Side-chain replacements in a nanobody against a rosid MIF4G domain-containing protein

Target sequence: MSRLAEEKYNRLTSHLIRSCVTPDILKRVTTLIVEKAVLEPTSCPMYAQLCYDIHNKLPKLPPKTMVSGEITFKKVLLNTMQKVFEGTYELSEEIRKMNAPDQKEERIDKERLLKLRNLGNLRFVGELFLKQMIPEKIVHHIVQELLGADKKMCPPDDDLEALSLSQDYRQQA

Starting nanobody (VHH): EVQLVESGGGVVQPGGSLRLSCVASRIKFPSWGMAWYRQTPGNQRDWLATIYLGGSTEYADSVKGRFTVSRDNAKNTVYLQMNSLRPEDTALYYCRDEPHEYWGQGTLVTVSS

Here is the predicted structure of the unmutated complex.
Amino acid sequence: MSRLAEEKYNRLTSHLIRSCVTPDILKRVTTLIVEKAVLEPTSCPMYAQLCYDIHNKLPKLPPKTMVSGEITFKKVLLNTMQKVFEGTYELSEEIRKMNAPDQKEERIDKERLLKLRNLGNLRFVGELFLKQMIPEKIVHHIVQELLGADKKMCPPDDDLEALSLSQDYRQQA
Amino acid sequence: EVQLVESGGGVVQPGGSLRLSCVASRIKFPSWGMAWYRQTPGNQRDWLATIYLGGSTEYADSVKGRFTVSRDNAKNTVYLQMNSLRPEDTALYYCRDEPHEYWGQGTLVTVSS
């Protein structure tokens, strides 16, 4: 990472930490980070590093008035990631229903988005696993879902790419 | 829409044990984090324990060592084993699907001296 890129990263990290003063703000910021990490494969390692740094630097937040217990970035991150993963499933269901001839171009565009999101989800989870931010069994669960325990979520071509990514991250750990 | 039903509450003497169950139905995705909370009248719902998909657990200091959370994903059921119960453990106990923010209706535990 160049000196200028590192300086911009440090400013971003500091700004985000100062801005996350309530659980609701933390949830919104976390959602944006996860969405960008999934859609921007080149930046995915940077977003995983950002999550690691926020986890280590963000103080615990006070609970909401009706529920007690500490709110941590790691809990918010994990919950957010499940919601994003489920959104990708909903996209696959939408595509499966697009069978009219006048929907062909729209279907192709959404299939590209689905592939990007499936591989992005797996890539981001793998990067977080390498930083010990997420348990290995959640990585295994995502891989199992992508590889065809439920064909609605992962077209056959994506199965080979998801398997390759999973194997790469396992070798690095 | 997920439906959570707690059971296993009852009356027990101090020092006794109870095992609570939380059965989830109408599930599209297994929850990556299921939690137990309890509530006494006029107070907030207090977090007690969380179990994640894969079996890792977290506990509030007030129950660590006495309570054990476990999960049977094949039955879509989460359990709370409560040992060495005390009168201050008397409360309405709830399970929660953390990512989806769904609550059960609760099961009452009374620890009477």
């Amino acid at each position: 990472m160049s000196r200028l890129a590192e300086e911009k990263y440090n400013r971003l990290t500091s700004h985000l930490i100062r801005s996350c003063v309530t659980p609701d703000i933390l949830k919104r910021v976390t959602t944006l980070i996860v969405e960008k990490a999934v859609l921007e494969p080149t930046s995915c390692p940077m977003y995983a590093q950002l999550c690691y740094d926020i986890h280590n630097k963000l103080p615990k937040l006070p609970p909401k008035t009706m529920v007690s217990g500490e709110i941590t970035f790691k809990k918010v991150l994990l919950n957010t990631m499940q919601k994003v993963f489920e959104g990708t499933y909903e996209l696959s269901e939408e595509i499966r229903k697009m069978n009219a001839p006048d929907q062909k171009e729209e279907r192709i565009d959404k299939e590209r988005l689905l592939k990007l999101r499936n591989l992005g989800n797996l890539r981001f989870v793998g990067e977080l696993f390498l930083k010990q931010m997420i348990p290995e069994k959640i990585v295994h669960h995502i891989v199992q879902e992508l590889l065809g325990a439920d064909k609605k979520m992962c077209p056959p071509d994506d199965d080979l790419e998801a398997l390759s990514l999973s194997q790469d991250y396992r070798q690095q750990a | 829409e997920v439906q959570l039903v707690e059971s296993g509450g009852g009356v027990v003497q101090p020092g006794g044990s109870l095992r609570l169950s939380c059965v989830a139905s109408r599930i599209k995705f297994p929850s990556w984090g299921m939690a137990w909370y309890r509530q006494t009248p006029g107070n907030q719902r207090d977090w007690l324990a969380t179990i994640y998909l894969g079996g890792s657990t977290e506990y509030a200091d007030s129950v660590k060592g006495r309570f054990t959370v476990s999960r049977d994903n094949a039955k879509n059921t989460v359990y709370l084993q409560m040992n060495s119960l005390r009168p201050e453990d008397t409360a309405l106990y709830y399970c929660r699907d953390e990512p989806h923010e769904y609550w059960g209706q609760g099961t009452l535990v009374t620890v009477s001296s």

The site on the MIF4G domain-containing protein is mostly helical, covering K27, residues from K75 to Y89 and from K137 to A149, plus the loop from T65 to G69. At the start, the binder's CDR loops face the helices and its framework meets the target loop. Numbering is sequential along each chain and follows no antibody scheme. Every structure and outcome here is computed, and none rests on a binding measurement. Each variant is compared with the parent, the best design up to that point.

The first variant is W32F/G33I, in CDR1. W32 lies against target L78, M81, Q82, F85, I138, H141 and I142, with a backbone hydrogen bond to Q82, while G33 has no steady partner. The pair is predicted to strengthen binding and is carried forward. F32 keeps all but the M81 and H141 contacts, and I33 meets target K75 and L78. Binder F29 also gains target E145, and the framework trades some contacts with target M66 and V67 for S68. Added nonpolar surface beside L78 may help, but neither replacement can be credited alone.

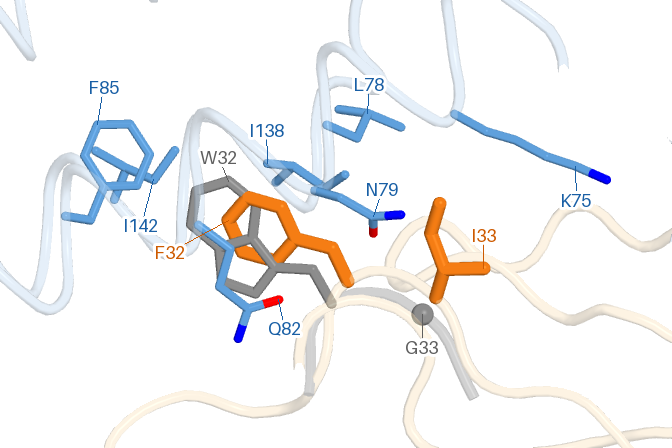
W32F/G33I, with old side chains in gray, new ones in orange, and target residues including K75, L78, Q82 and F85 in blue. Only one of the repeated predictions is pictured each time, with dashes for its possible hydrogen bonds; the text follows the consensus of the predictions, so the two can differ.

S31V changes a CDR1 serine that only grazes target Q82. It underperforms the parent in silico. Valine makes no more contact than serine, and binder H100 stops resting against target E86, so the branched side chain may disturb its surroundings while adding nothing.

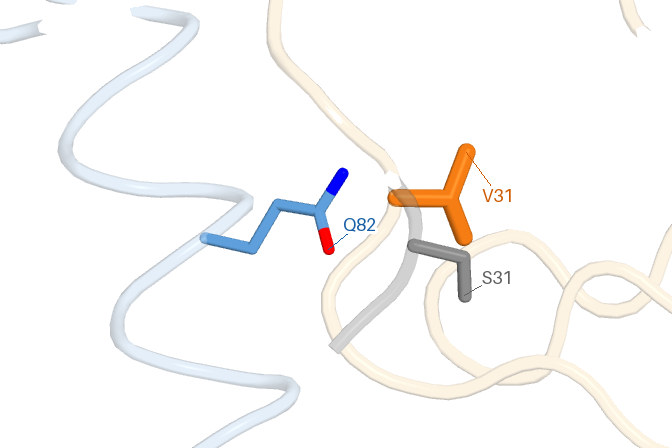
S31V beside target Q82.

In CDR2, L53Q replaces a leucine lying against target I138 and H141. The variant is inferior by the score. Glutamine keeps I138 but loses H141, which suggests that a nonpolar side chain covers this patch better than an amide.

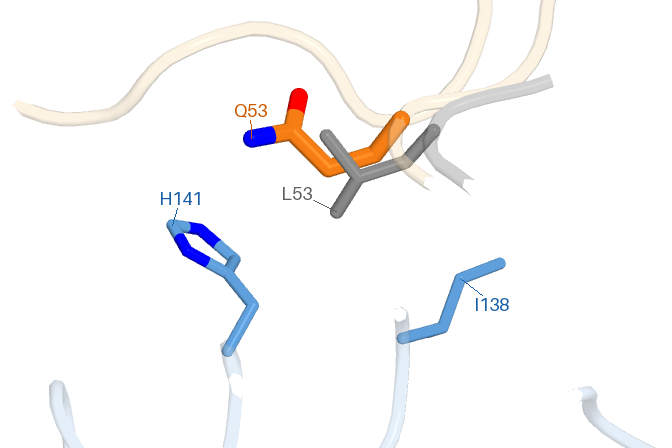
L53Q with target I138 and H141.

K28L alters a CDR1 lysine that, in the parent, leans on target Y89. It outperforms in silico and becomes the parent. Leucine touches both Y89 and target E86, plausibly because its compact hydrocarbon fits against the ring and the glutamate's methylene groups.

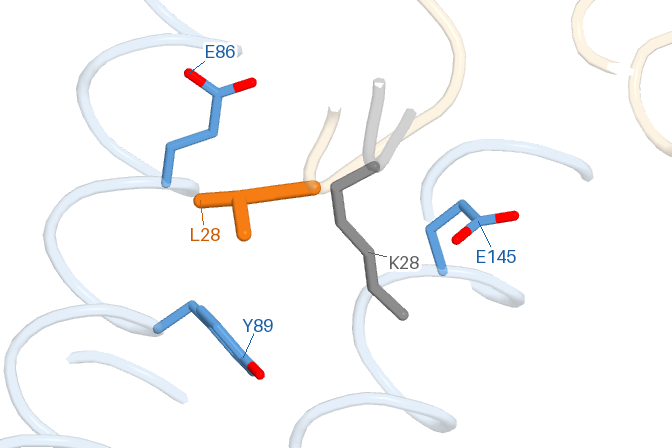
K28L near target E86, Y89 and E145.

Next door, F29L replaces a ring that contacts target F85, E86 and E145, at a position whose backbone hydrogen-bonds to Q82. Predicted binding is essentially unchanged, and the parent stays. Leucine loses only F85, so that contact appears dispensable.

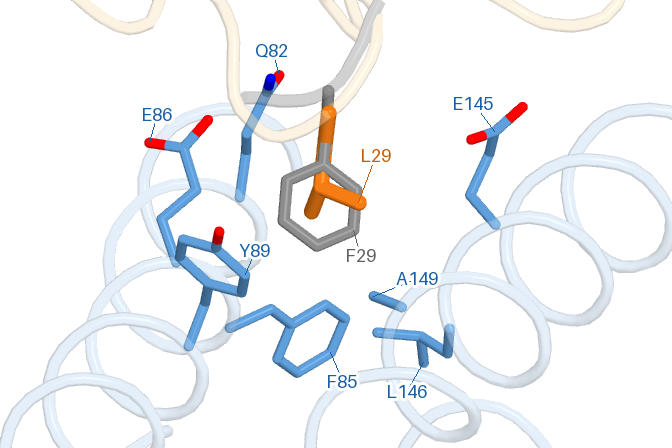
F29L among target Q82, F85, E86 and E145.

P99L replaces the CDR3 proline resting on target N79 and Q82. It is predicted to weaken binding greatly. Leucine keeps both contacts and adds target K83, while binder L28 gains target E90, so the contacts do not explain the drop. Proline's restricted backbone may be needed to shape the loop.

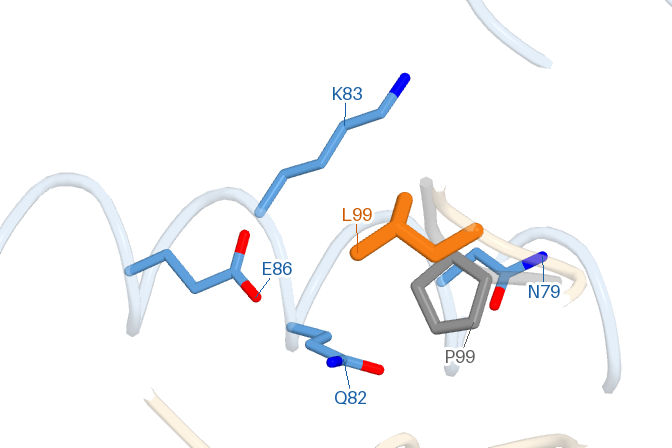
P99L with target N79, Q82 and K83.

G54H adds a side chain where a CDR2 glycine skims target K137, I138 and H141. The variant is about level with the parent and is not kept. Histidine settles against target P135, K137 and I138, but this extra contact seems to bring no net benefit.

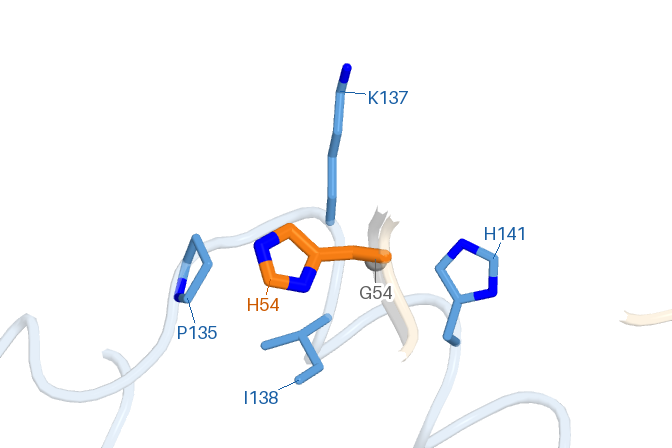
G54H beside target P135, K137, I138 and H141.

F32Y adds a hydroxyl to the CDR1 ring, which in the current parent touches target L78, M81, Q82, F85 and I142. The variant is superior by the score and becomes the parent. Tyrosine keeps the backbone hydrogen bond to Q82 and every contact except F85. No new bond accounts for the gain, though a more polar ring tip may suit a partly exposed position.

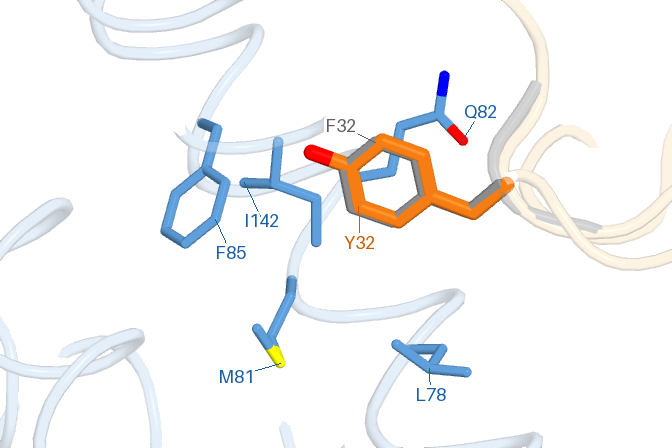
F32Y among target L78, M81, Q82, F85 and I142.

T50V/E101R changes a CDR2 threonine in marginal contact with target K75 and a CDR3 glutamate that forms a salt bridge with target K27. The pair underperforms severely in silico, and no reliable bound arrangement emerges. Arginine facing K27 would turn attraction into repulsion, a plausible cause, although the share of T50V is unknown.

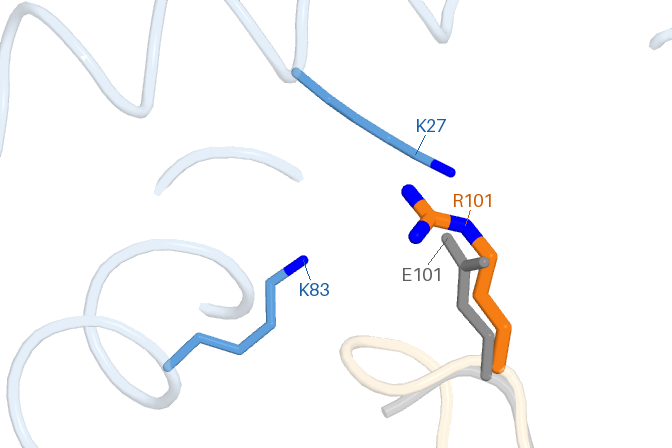
E101R near target K27 and K83, with the variant laid onto the parent's pose.

Y52W enlarges a CDR2 ring that sits against target K75, L78 and I138. The result is roughly a tie by the score, and Y52 stays. Tryptophan exchanges I138 for target K74, while binder Y32 loses target M81 and binder I33 loses target L78. The larger ring seems to redistribute contacts without improving the fit.

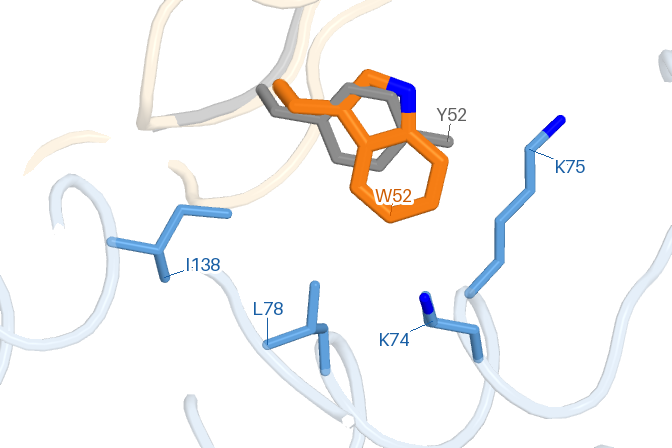
Y52W with target K74, K75, L78 and I138.

E98R reverses the charge of a CDR3 glutamate that just brushes target N79. Binding is predicted to weaken sharply, and the binder cannot be placed with confidence. So faint a contact does not explain the loss. Arginine may be repelled by nearby target K75 or may upset the loop's shape.

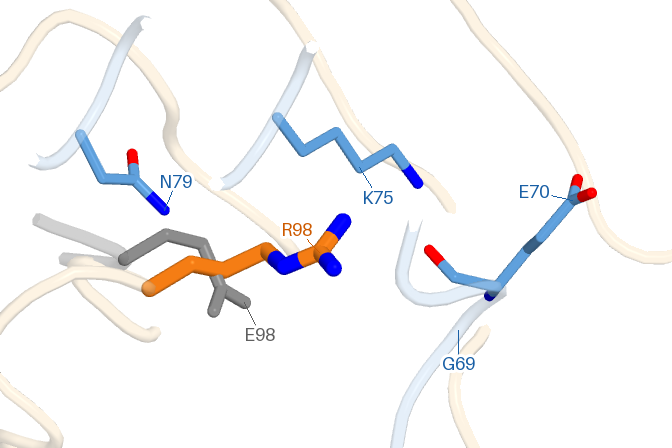
E98R near target E70, K75 and N79, with the variant superimposed on the parent's pose.

S31E/P99R puts charges at the CDR1 serine at the edge of target Q82 and the CDR3 proline on target N79 and Q82. The variant is far inferior by the score, and its position on the target is uncertain. Loss of the proline would fit the P99L result, but S31E may contribute too.

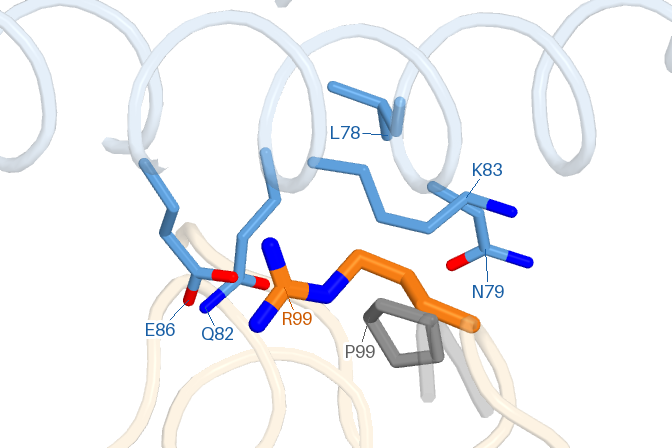
P99R near target N79, Q82 and K83, with the variant overlaid on the parent's pose.

Y32L removes the CDR1 ring lying among target L78, M81, Q82 and I142. It underperforms the parent in silico. Leucine keeps its backbone hydrogen bond and the other contacts but misses M81, and binder P30 loses its backbone hydrogen bond to target Q82. The tyrosine ring probably fills this space and supports the loop better.

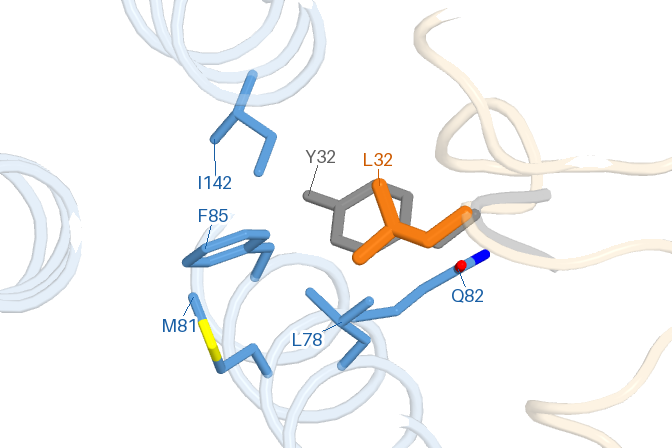
Y32L among target L78, M81, Q82 and I142.

E58Q neutralizes the CDR2 glutamate that is salt-bridged to target K75. Predicted binding holds about steady, and the parent keeps E58. Glutamine hydrogen-bonds to the same lysine, so a neutral polar partner appears sufficient.

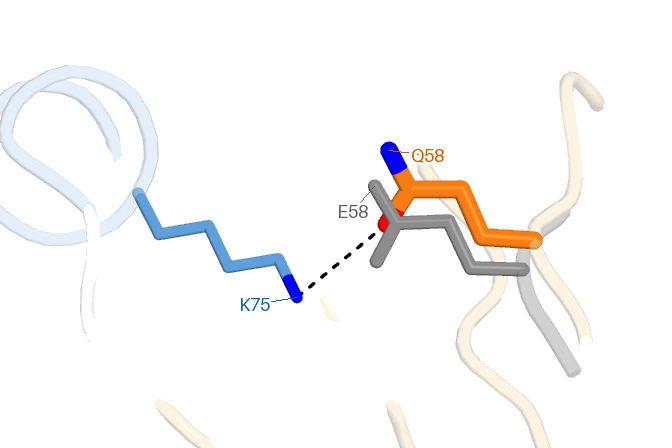
E58Q facing target K75.

I33D puts an acid in place of the CDR1 isoleucine against target K75 and L78. It is predicted to weaken binding by a large margin, leaving no trustworthy model of the complex. Despite the nearby lysine, a carboxylate probably pays heavily for shedding water beside L78 and cannot supply isoleucine's nonpolar surface.

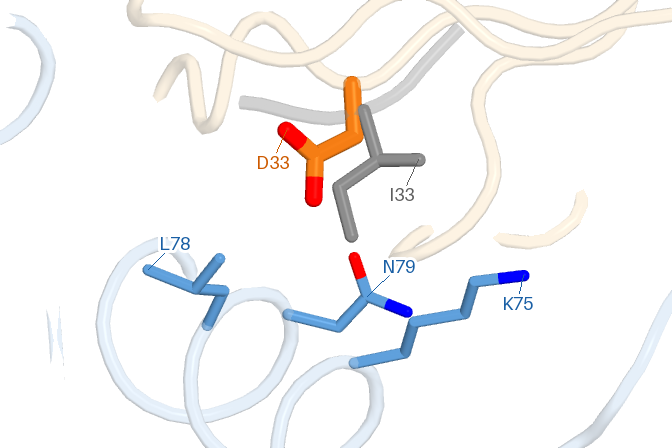
I33D near target K75, L78 and N79, with the variant laid onto the parent's pose.

L53Q is tried on the present parent, where the CDR2 leucine touches target H141. Here it is far inferior by the score, with no dependable binding geometry. The direction matches the earlier L53Q variant and again points to a preference for nonpolar contact with H141.

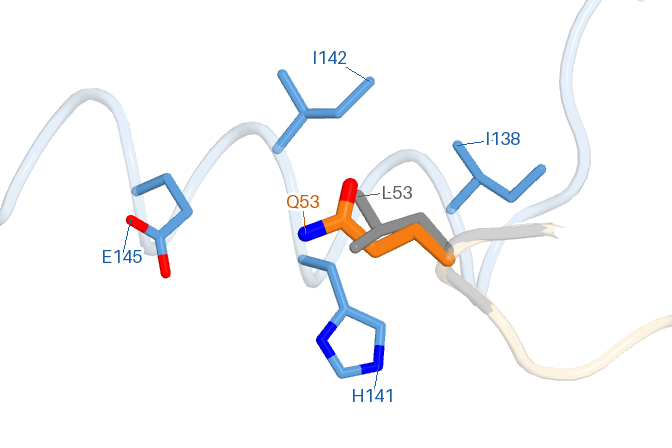
L53Q near target I138, H141 and E145, with the variant superimposed on the parent's pose.

The best design overall carries K28L/W32Y/G33I, with position 32 reached by way of phenylalanine. It far outperforms the starting nanobody in silico, and its interface is predicted with confidence.

Final sequence: EVQLVESGGGVVQPGGSLRLSCVASRILFPSYIMAWYRQTPGNQRDWLATIYLGGSTEYADSVKGRFTVSRDNAKNTVYLQMNSLRPEDTALYYCRDEPHEYWGQGTLVTVSS

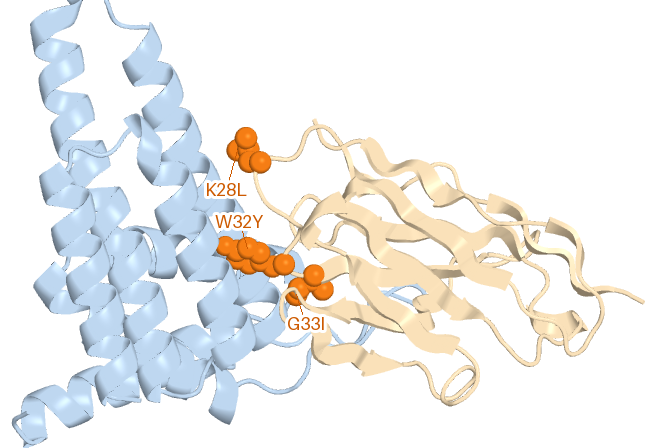
The whole final complex, with the target in pale blue, the binder in pale orange, and the side chains of K28L/W32Y/G33I as orange spheres.

The predictions favor a binder whose CDR1 lays largely nonpolar side chains along the target helices while its backbone hydrogen-bonds to target Q82. That means tyrosine at 32 against target L78, M81, Q82 and I142, isoleucine at 33 against target K75 and L78, and leucine at 28 against target E86 and Y89. They also favor keeping binder L53 on target H141, P99 on target N79 and Q82, and glutamate at 98. The salt bridge from binder E101 to target K27 is probably worth keeping as well, though it is changed only as part of a pair.

There is latitude at binder positions 29 (phenylalanine or leucine), 52 (tyrosine or tryptophan), 54 (glycine or histidine) and 58 (glutamate or glutamine). The predictions disfavor valine at 31, leucine at 32, aspartate at 33, glutamine at 53, loss of the proline at 99, and every tested variant that brings arginine into CDR3.